The target was an excisionase-family DNA binding domain-containing protein from Ruminococcus.

Target sequence: MDDTSEITETEESQPNTNDVYHTMFADYPDIVGAKQLCEMLDLKYRTVCKFVREGKIPRMPHGRKIRVAKIEVINYVLQRAQNKP

Starting nanobody, numbered sequentially along the chain: QGQLVESGGGLVQPGGSLRLSCADAGSTSSTGIMAWYRQAPGKERELVARITSGGTTYYADFVKGRFTISRDNAKSTLYLQMNSLKPEDTAMYYCARFLLEGGDFVPYWGQGTRVTVSA

Predicted starting complex, target first:
């Protein structure tokens, strides 16, 4: 018996990808607007508007302003990560 | 290619300061969100701070006011200035980069640097 206190520091498990993105965006509300999308995706405003208009990220169907469920943003990110071979 | 190397960890007394660095060796991109996460023994990895390529920052509630995240896009280096350190800040600190390449988010991590805050 040797390294009990120090062993606990080395037994971390890698968080799964879903948990990482949920943690990264935990500060955002369940419904986000265009400015928040720019921050979450690190994209310019025009690009975010284009993505939403093209249906790449599903938006709330009513109203003029872009409103997107945070889970849809996270799903978009996860889908893009999974498409890498 | 994304090989992150953290440095600057160590042993420090409560109230002390440390500056963590994270170099992204071999990267040709200056884009993508960069972040610091930490993991204490037996606990889940948690976000400490993140910063966009344009400099917009977020800090977890437990570290606001004490830590400052910054990045040098020309050197592909991320920093975390940690002040007023507390014993509960003791953890392995990981650098992460979420590189947007061709519209893809490709997450990758460093191996971590240890911070110990102890009297």
């Amino acid at each position: 018996m040797d390294d009990t206190s120090e062993i606990t520091e080395t037994e971390e498990s890698q968080p799964n990808t879903n948990d990482v993105y949920h943690t990264m965006f935990a500060d955002y509300p369940d419904i986000v607007g265009a400015k928040q999308l720019c921050e979450m995706l690190d994209l310019k405003y025009r690009t975010v508007c284009k993505f939403v208009r093209e249906g790449k990220i599903p938006r709330m169907p009513h109203g003029r302003k872009i409103r997107v469920a945070k889970i849809e943003v996270i799903n978009y990110v996860l889908q893009r990560a999974q498409n890498k071979p | 290619q994304g090989q992150l190397v953290e440095s600057g960890g160590g042993l420090v007394q409560p109230g002390g300061s440390l500056r963590l660095s994270c170099a992204d060796a071999g990267s040709t991109s200056s884009t993508g969100i960069m972040a610091w996460y930490r993991q204490a023994p037996g606990k889940e990895r948690e976000l400490v701070a993140r910063i966009t390529s344009g400099g917009t920052t977020y800090y977890a509630d437990f570290v606001k006011g004490r830590f400052t995240i910054s990045r040098d896009n020309a050197k592909s280096t991320l920093y975390l200035q940690m002040n007023s350190l507390k014993p509960e800040d003791t953890a392995m600190y990981y650098c992460a980069r979420f590189l947007l390449e061709g519209g893809d988010f490709v997450p990758y991590w460093g191996q971590g640097t240890r911070v110990t805050v102890s009297a």

All structures and binding effects described here were computed rather than measured.

## Variant 1: S53D + Y58L

Both substitutions fell in CDR2 of the starting design, which served as the first reference. S53 had hydrogen-bonded to target D42, and Y58 had rested against target D27. The pair was predicted to be very harmful and was dropped. No reliable pose emerged, but an aspartate next to D42 may have turned a hydrogen bond into charge repulsion.

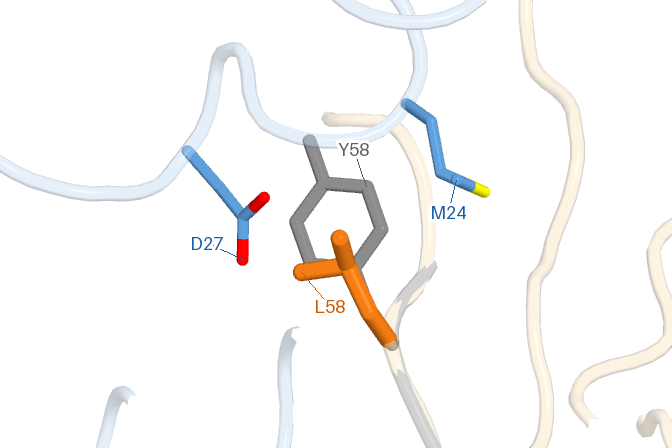
Y58L overlaid on the earlier pose, with the old side chain gray, the new one orange, and target M24 and D27 blue. Throughout, dashed lines are the polar contacts of just the one model drawn; the text follows the consensus of the predictions, so the two can differ.

## Variant 2: Y58N + F98L

Y58 had lain against target D27, while F98 in CDR3 had contacted target V20, Y21 and M24. This variant ranked worse than the reference. Its placement was uncertain, though the loss of aromatic rings plausibly left less surface to cover the target.

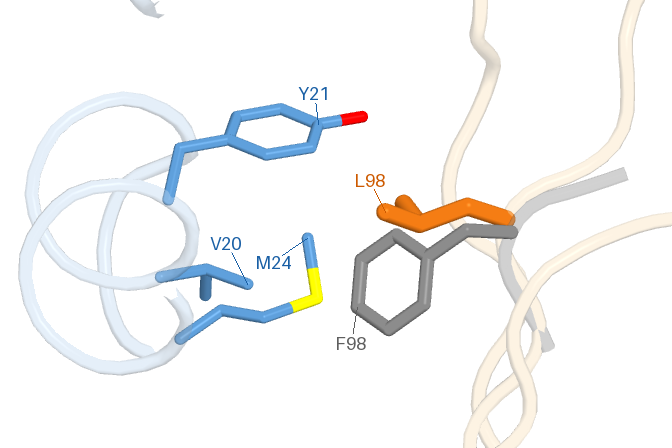
F98L overlaid on the earlier pose beside target V20, Y21 and M24.

## Variant 3: R50S + G103W

R50 in CDR2 had formed a salt bridge with target D27 and hydrogen bonds to target Y28 and the M24 backbone. G103 in CDR3 had no lasting contact. Computed binding went down sharply. The complex could not be modelled with confidence, but serine, short and uncharged, was unlikely to sustain the arginine's polar network.

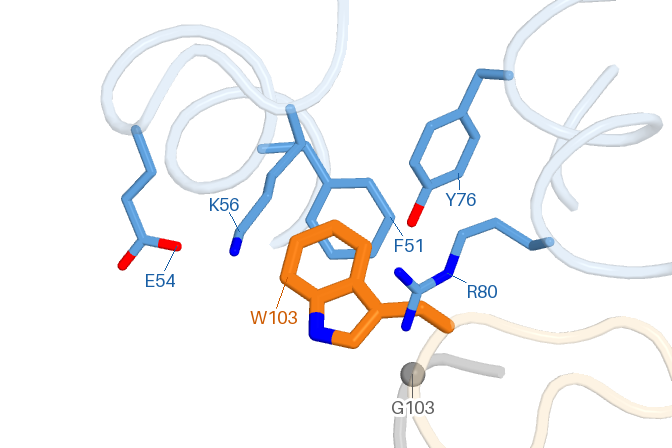
G103W with target F51, Y76 and R80.

## Variant 4: G32R + I33L

In CDR1, the G32 backbone had hydrogen-bonded to target D42, and I33 had touched target M24 and D42. These substitutions were expected to reduce affinity. With no dependable pose, crowding by the arginine and a poorer fit of leucine both remained guesses.

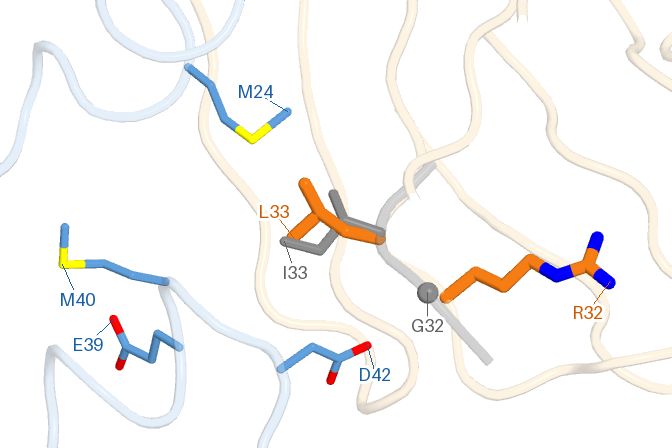
G32R + I33L with target M24, E39, M40 and D42.

## Variant 5: G32S + D104I

G32 had offered its backbone to target D42, whereas D104 in CDR3 had only grazed target K84. The variant was inferior by the score, so the starting design remained the reference. The model was too uncertain to show why.

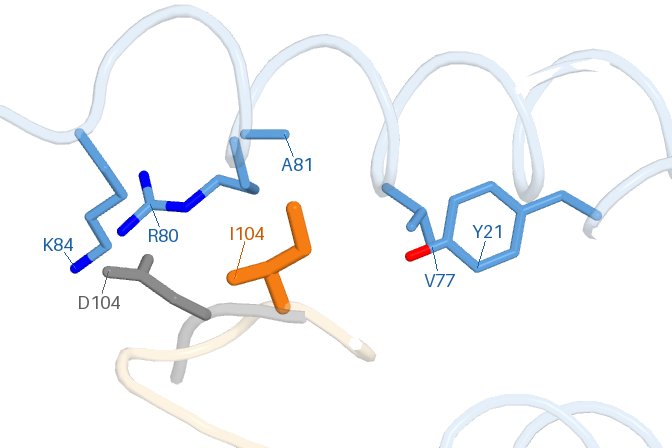
D104I with target R80, A81 and K84.

## Variant 6: L99S + P107S

In CDR3, L99 had made no consistent contact, and P107 had just brushed target Y21. Computed binding went up greatly, and both substitutions entered the new reference.

The pose shifted. S107 formed main-chain hydrogen bonds with the backbone of target Q82 and K84, and also hydrogen-bonded to target N83, while S99 found no steady partner. Binder Y37, L100 and D104 gained packing against target V20, F51 and Q82, respectively. Proline lacks an amide hydrogen and restricts the backbone, so its removal probably let CDR3 pair with the target strand, although P107S was never tested alone.

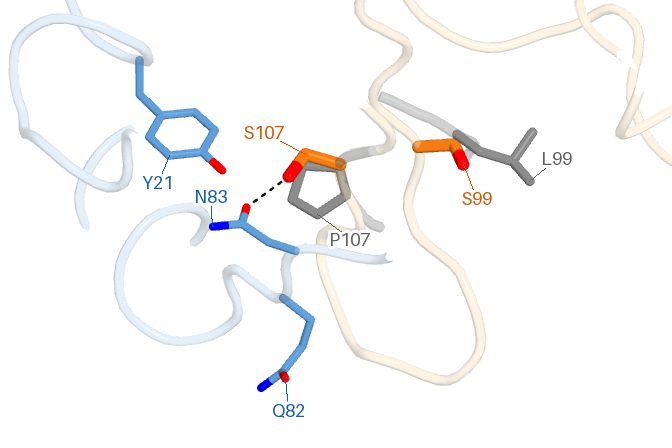
L99S + P107S with target Y21, Q82 and N83, the old binder overlaid on the new pose.

## Variant 7: G32L + D104M

In the new reference, G32 still bonded through its backbone to target D42, and D104 lay against target Q82. Replacing both was predicted to be strongly harmful. No trustworthy pose was found, so a lack of room for leucine near D42 was only a possibility.

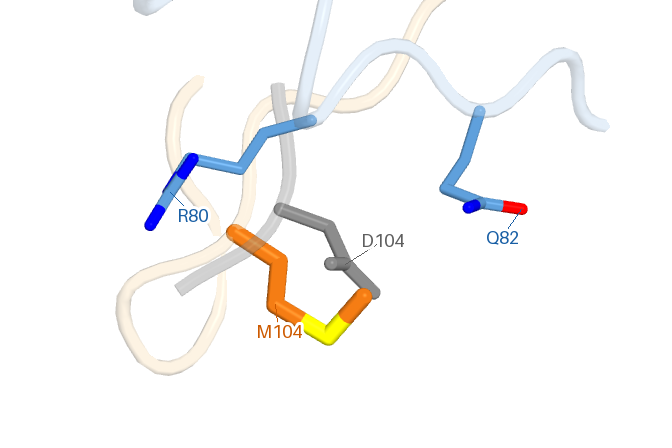
D104M overlaid on the earlier pose beside target R80 and Q82.

## Variant 8: T31G + S99L

T31 in CDR1 had lightly touched target D42, and S99, here returned to leucine, had no stable contact. The variant ranked worse. G31 still skimmed D42 and L99 remained unengaged, while binder I33 traded target M40 for D42. These contacts did not readily explain the loss, which may have come from altered loop shape or flexibility.

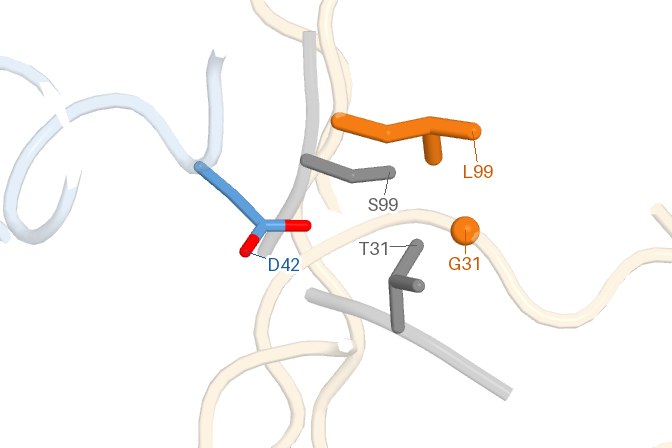
T31G + S99L with target D42.

## Variant 9: G32K + F105I

G32 had bonded to target D42. F105 in CDR3 had nestled among target Y21, M24, V77 and R80, pairing its backbone with that of target R80 and Q82. A large reduction in affinity was expected.

The nanobody adopted a different pose, with K32 against target M24 and hydrogen-bonded to the target E39 backbone. I105 retained only Y21 and M24, without the strand pairing. The phenyl ring may have held CDR3 in register, though the lysine could also have displaced the binder.

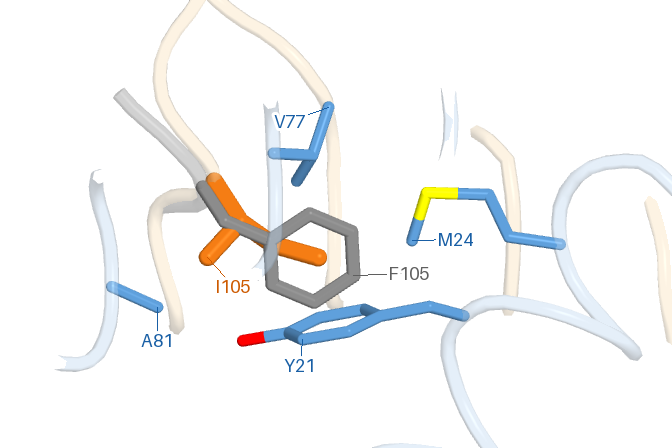
F105I with target Y21, M24, V77 and A81, the old binder overlaid on the new pose.

## Variant 10: T31R + R50Y

T31 had sat at the fringe of target D42, while R50 had engaged target M24 and formed a salt bridge with target D27. By the score, this variant was far inferior, and it yielded no convincing pose. As in variant 3, removing the positive charge facing D27 was a plausible cause.

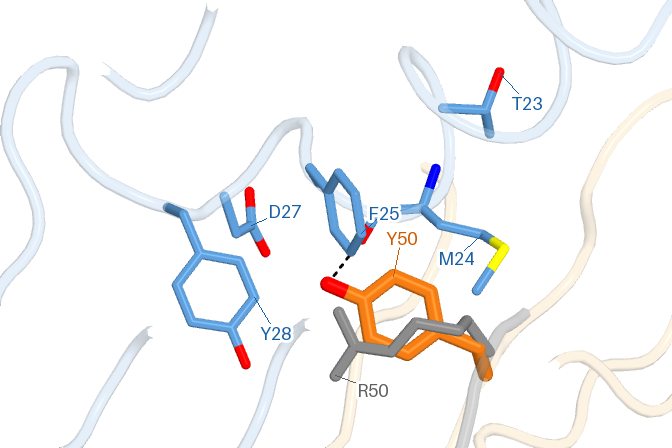
R50Y with target M24, D27 and Y28.

## Variant 11: T31S + T56K

T31 had made only glancing contact with target D42, and T56 in CDR2 had hydrogen-bonded to target E39. The pair was predicted to be helpful and was carried into the reference. K56 formed a salt bridge with E39 and leaned on target Y28, while S31 behaved much like threonine. Lysine's charge and reach offered the likelier explanation, although the two substitutions were not separated.

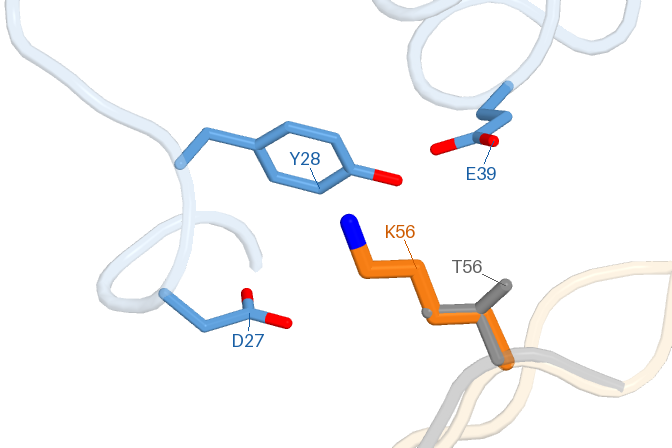
T56K with target D27, Y28 and E39.

## Variant 12: G32S + F98L

G32 had held its backbone bond to target D42, and F98 had covered V20, Y21 and M24 on a target helix. Computed binding fell steeply.

S32 preserved the bond, but the pose shifted. L98 touched target M24 and V77 and no longer reached V20 or Y21, while binder K56 and Y58 lost packing against target Y28 and A26. Leucine seemed a poor replacement for the ring, consistent with variant 2, but G32S had also appeared in an unfavorable pair.

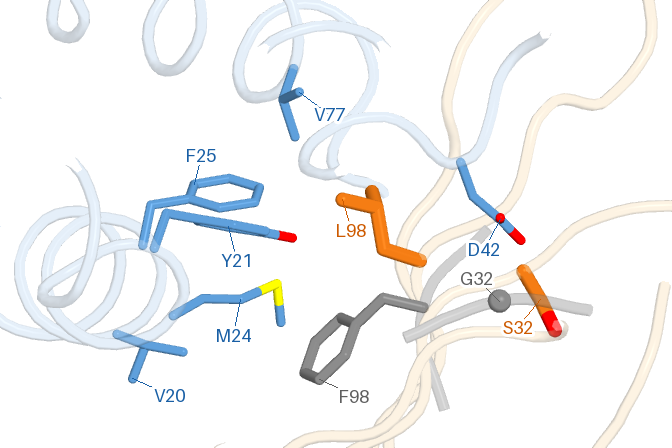
G32S + F98L with target V20, Y21, M24, D42 and V77.

## Variant 13: K56L + D104W

K56 had paired with target E39 and touched target Y28, while D104 had rested on target Q82. The variant ranked far below the reference. L56 lay against E39 without a salt bridge, W104 settled against target R80, and binder F105 lost target M24. A nonpolar side chain beside a carboxylate was probably costly, and the bulky indole may have disturbed nearby packing.

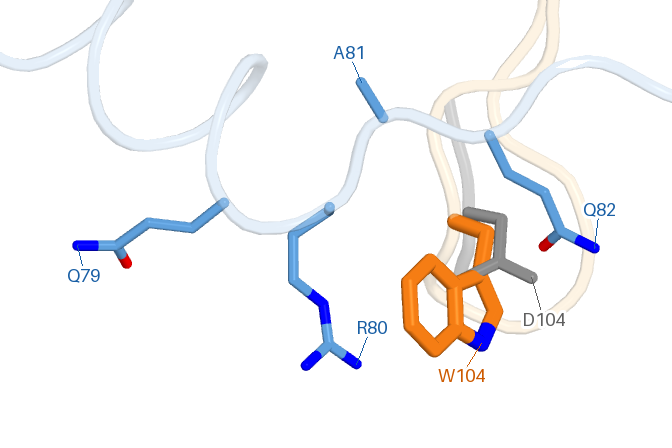
D104W with target Q79, R80, A81 and Q82.

## Variant 14: K56N + L100F

K56 had contacted target Y28 and E39, and L100 in CDR3 had touched target L43 and F51. Together the substitutions were expected to enhance affinity, and this variant became the reference.

F100 kept leucine's partners and extended to target L41, Y76 and R80. N56 replaced the salt bridge to E39 with a hydrogen bond and packing. Binder T52 also met E39, and binder D104 gained a salt bridge with R80. The larger ring probably filled this mostly hydrophobic patch more fully, though asparagine may have shared in the gain.

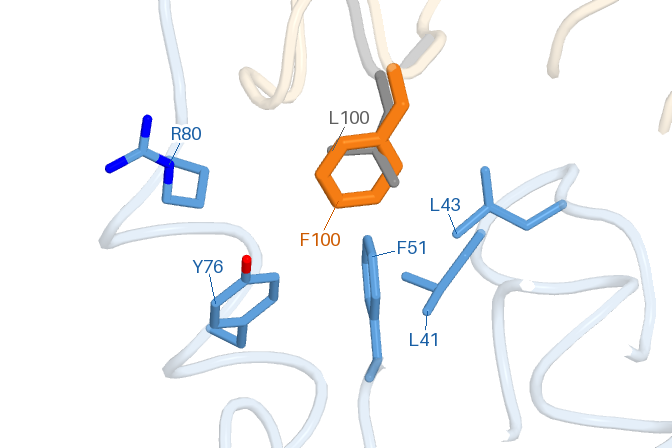
L100F with target L41, L43, F51, Y76 and R80.

## Variant 15: F98Y + F100Y

F98 had sat on target V20, Y21 and M24, and F100 among target L41, L43, F51, Y76 and R80. Adding a hydroxyl to each ring was predicted to do considerable harm. Y98 lost V20, and Y100 kept only L43 and F51. One or both sites apparently lacked the space or the polar partner that a buried hydroxyl needs.

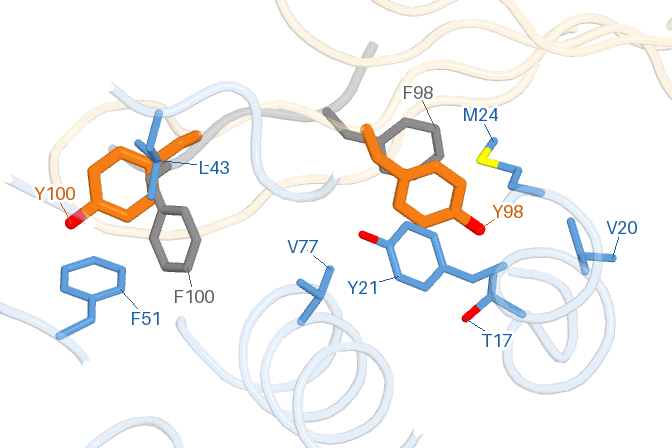
F98Y + F100Y with target V20, Y21, M24, L43 and F51.

## Variant 16: F100P + G102R

F100 had occupied the patch around target F51 and Y76, while nearby G102 had no regular partner. Computed binding dropped a long way. P100 reached only target D42 and L43, R102 scarcely met target R80, and binder F105 lost its packing against R80. Proline likely left the patch uncovered and may have bent the loop.

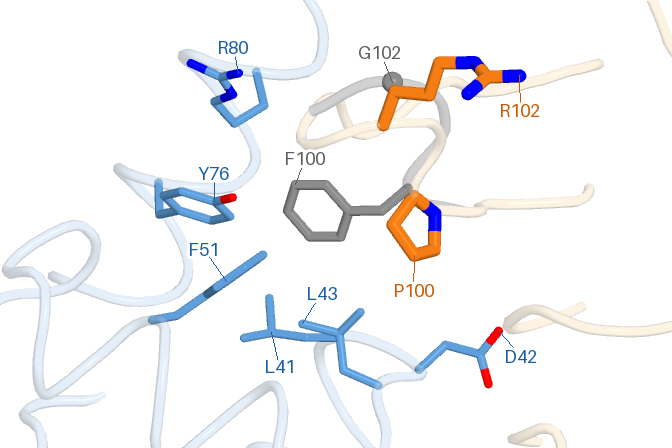
F100P + G102R with target D42, L43, F51, Y76 and R80.

## Variant 17: F100E + F105L

F100 had contacted target L41, L43, F51, Y76 and R80, and F105 had linked target Y21 and M24 with the region around target V77 and R80. The variant ranked far worse, leaving the reference unchanged. Its pose was unresolved, but a charge facing hydrophobic residues and a smaller side chain at 105 were both plausible liabilities.

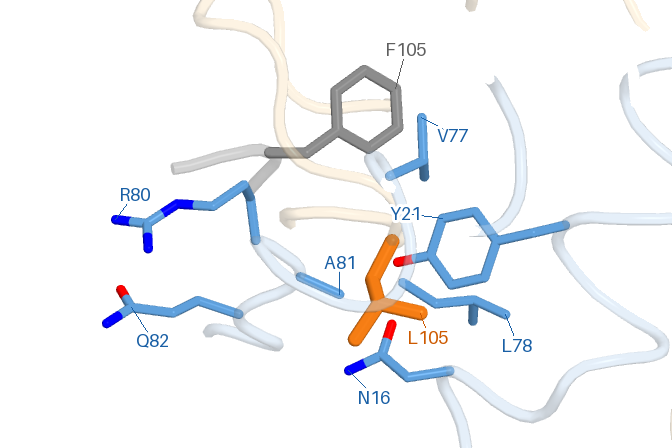
F105L overlaid on the earlier pose beside target Y21, V77, R80 and Q82.

## What the predictions favored

The best design was variant 14, which ranked far better than the start and had a confidently modelled interface. It carried T31S + T56N + L99S + L100F + P107S.

Final sequence: QGQLVESGGGLVQPGGSLRLSCADAGSTSSSGIMAWYRQAPGKERELVARITSGGNTYYADFVKGRFTISRDNAKSTLYLQMNSLKPEDTAMYYCARFSFEGGDFVSYWGQGTRVTVSA

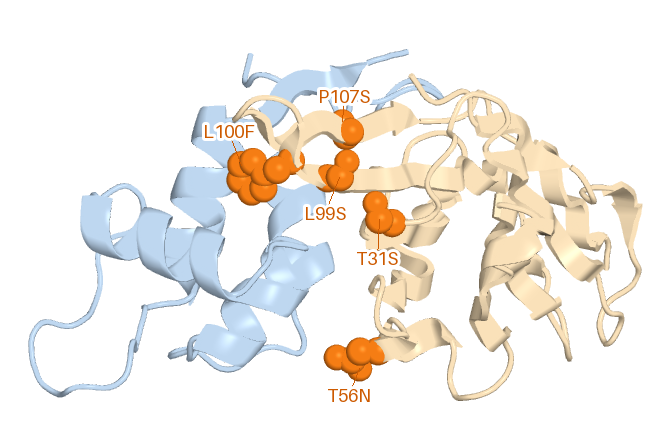
The final complex, with the target pale blue, the binder pale orange and the side chains that differ from the start as orange spheres.

Because substitutions came in pairs, preferences at single positions remained inferences. The predictions favored a hydrophobic core built from CDR3 phenylalanines: F98 on target V20, Y21 and M24, F100 in the patch around target L43, F51 and Y76, and F105 against target Y21, M24, V77 and R80. They also favored a CDR3 backbone free to pair with the target from R80 to K84, with serine at 107 and, less explicably, at 99.

Around this core, the target's acidic residues were best met by positive or hydrogen-bonding groups on the binder: R50 for D27, asparagine or lysine at 56 for E39, and S53 and the G32 backbone for D42. Binder D104 complemented target R80.

The predictions argued against replacing binder G32 or R50, putting an acid at 53 or leucine at 56, placing hydrophobic residues at 104, keeping proline at 107, and exchanging the core phenylalanines for smaller, charged or hydroxyl-bearing side chains.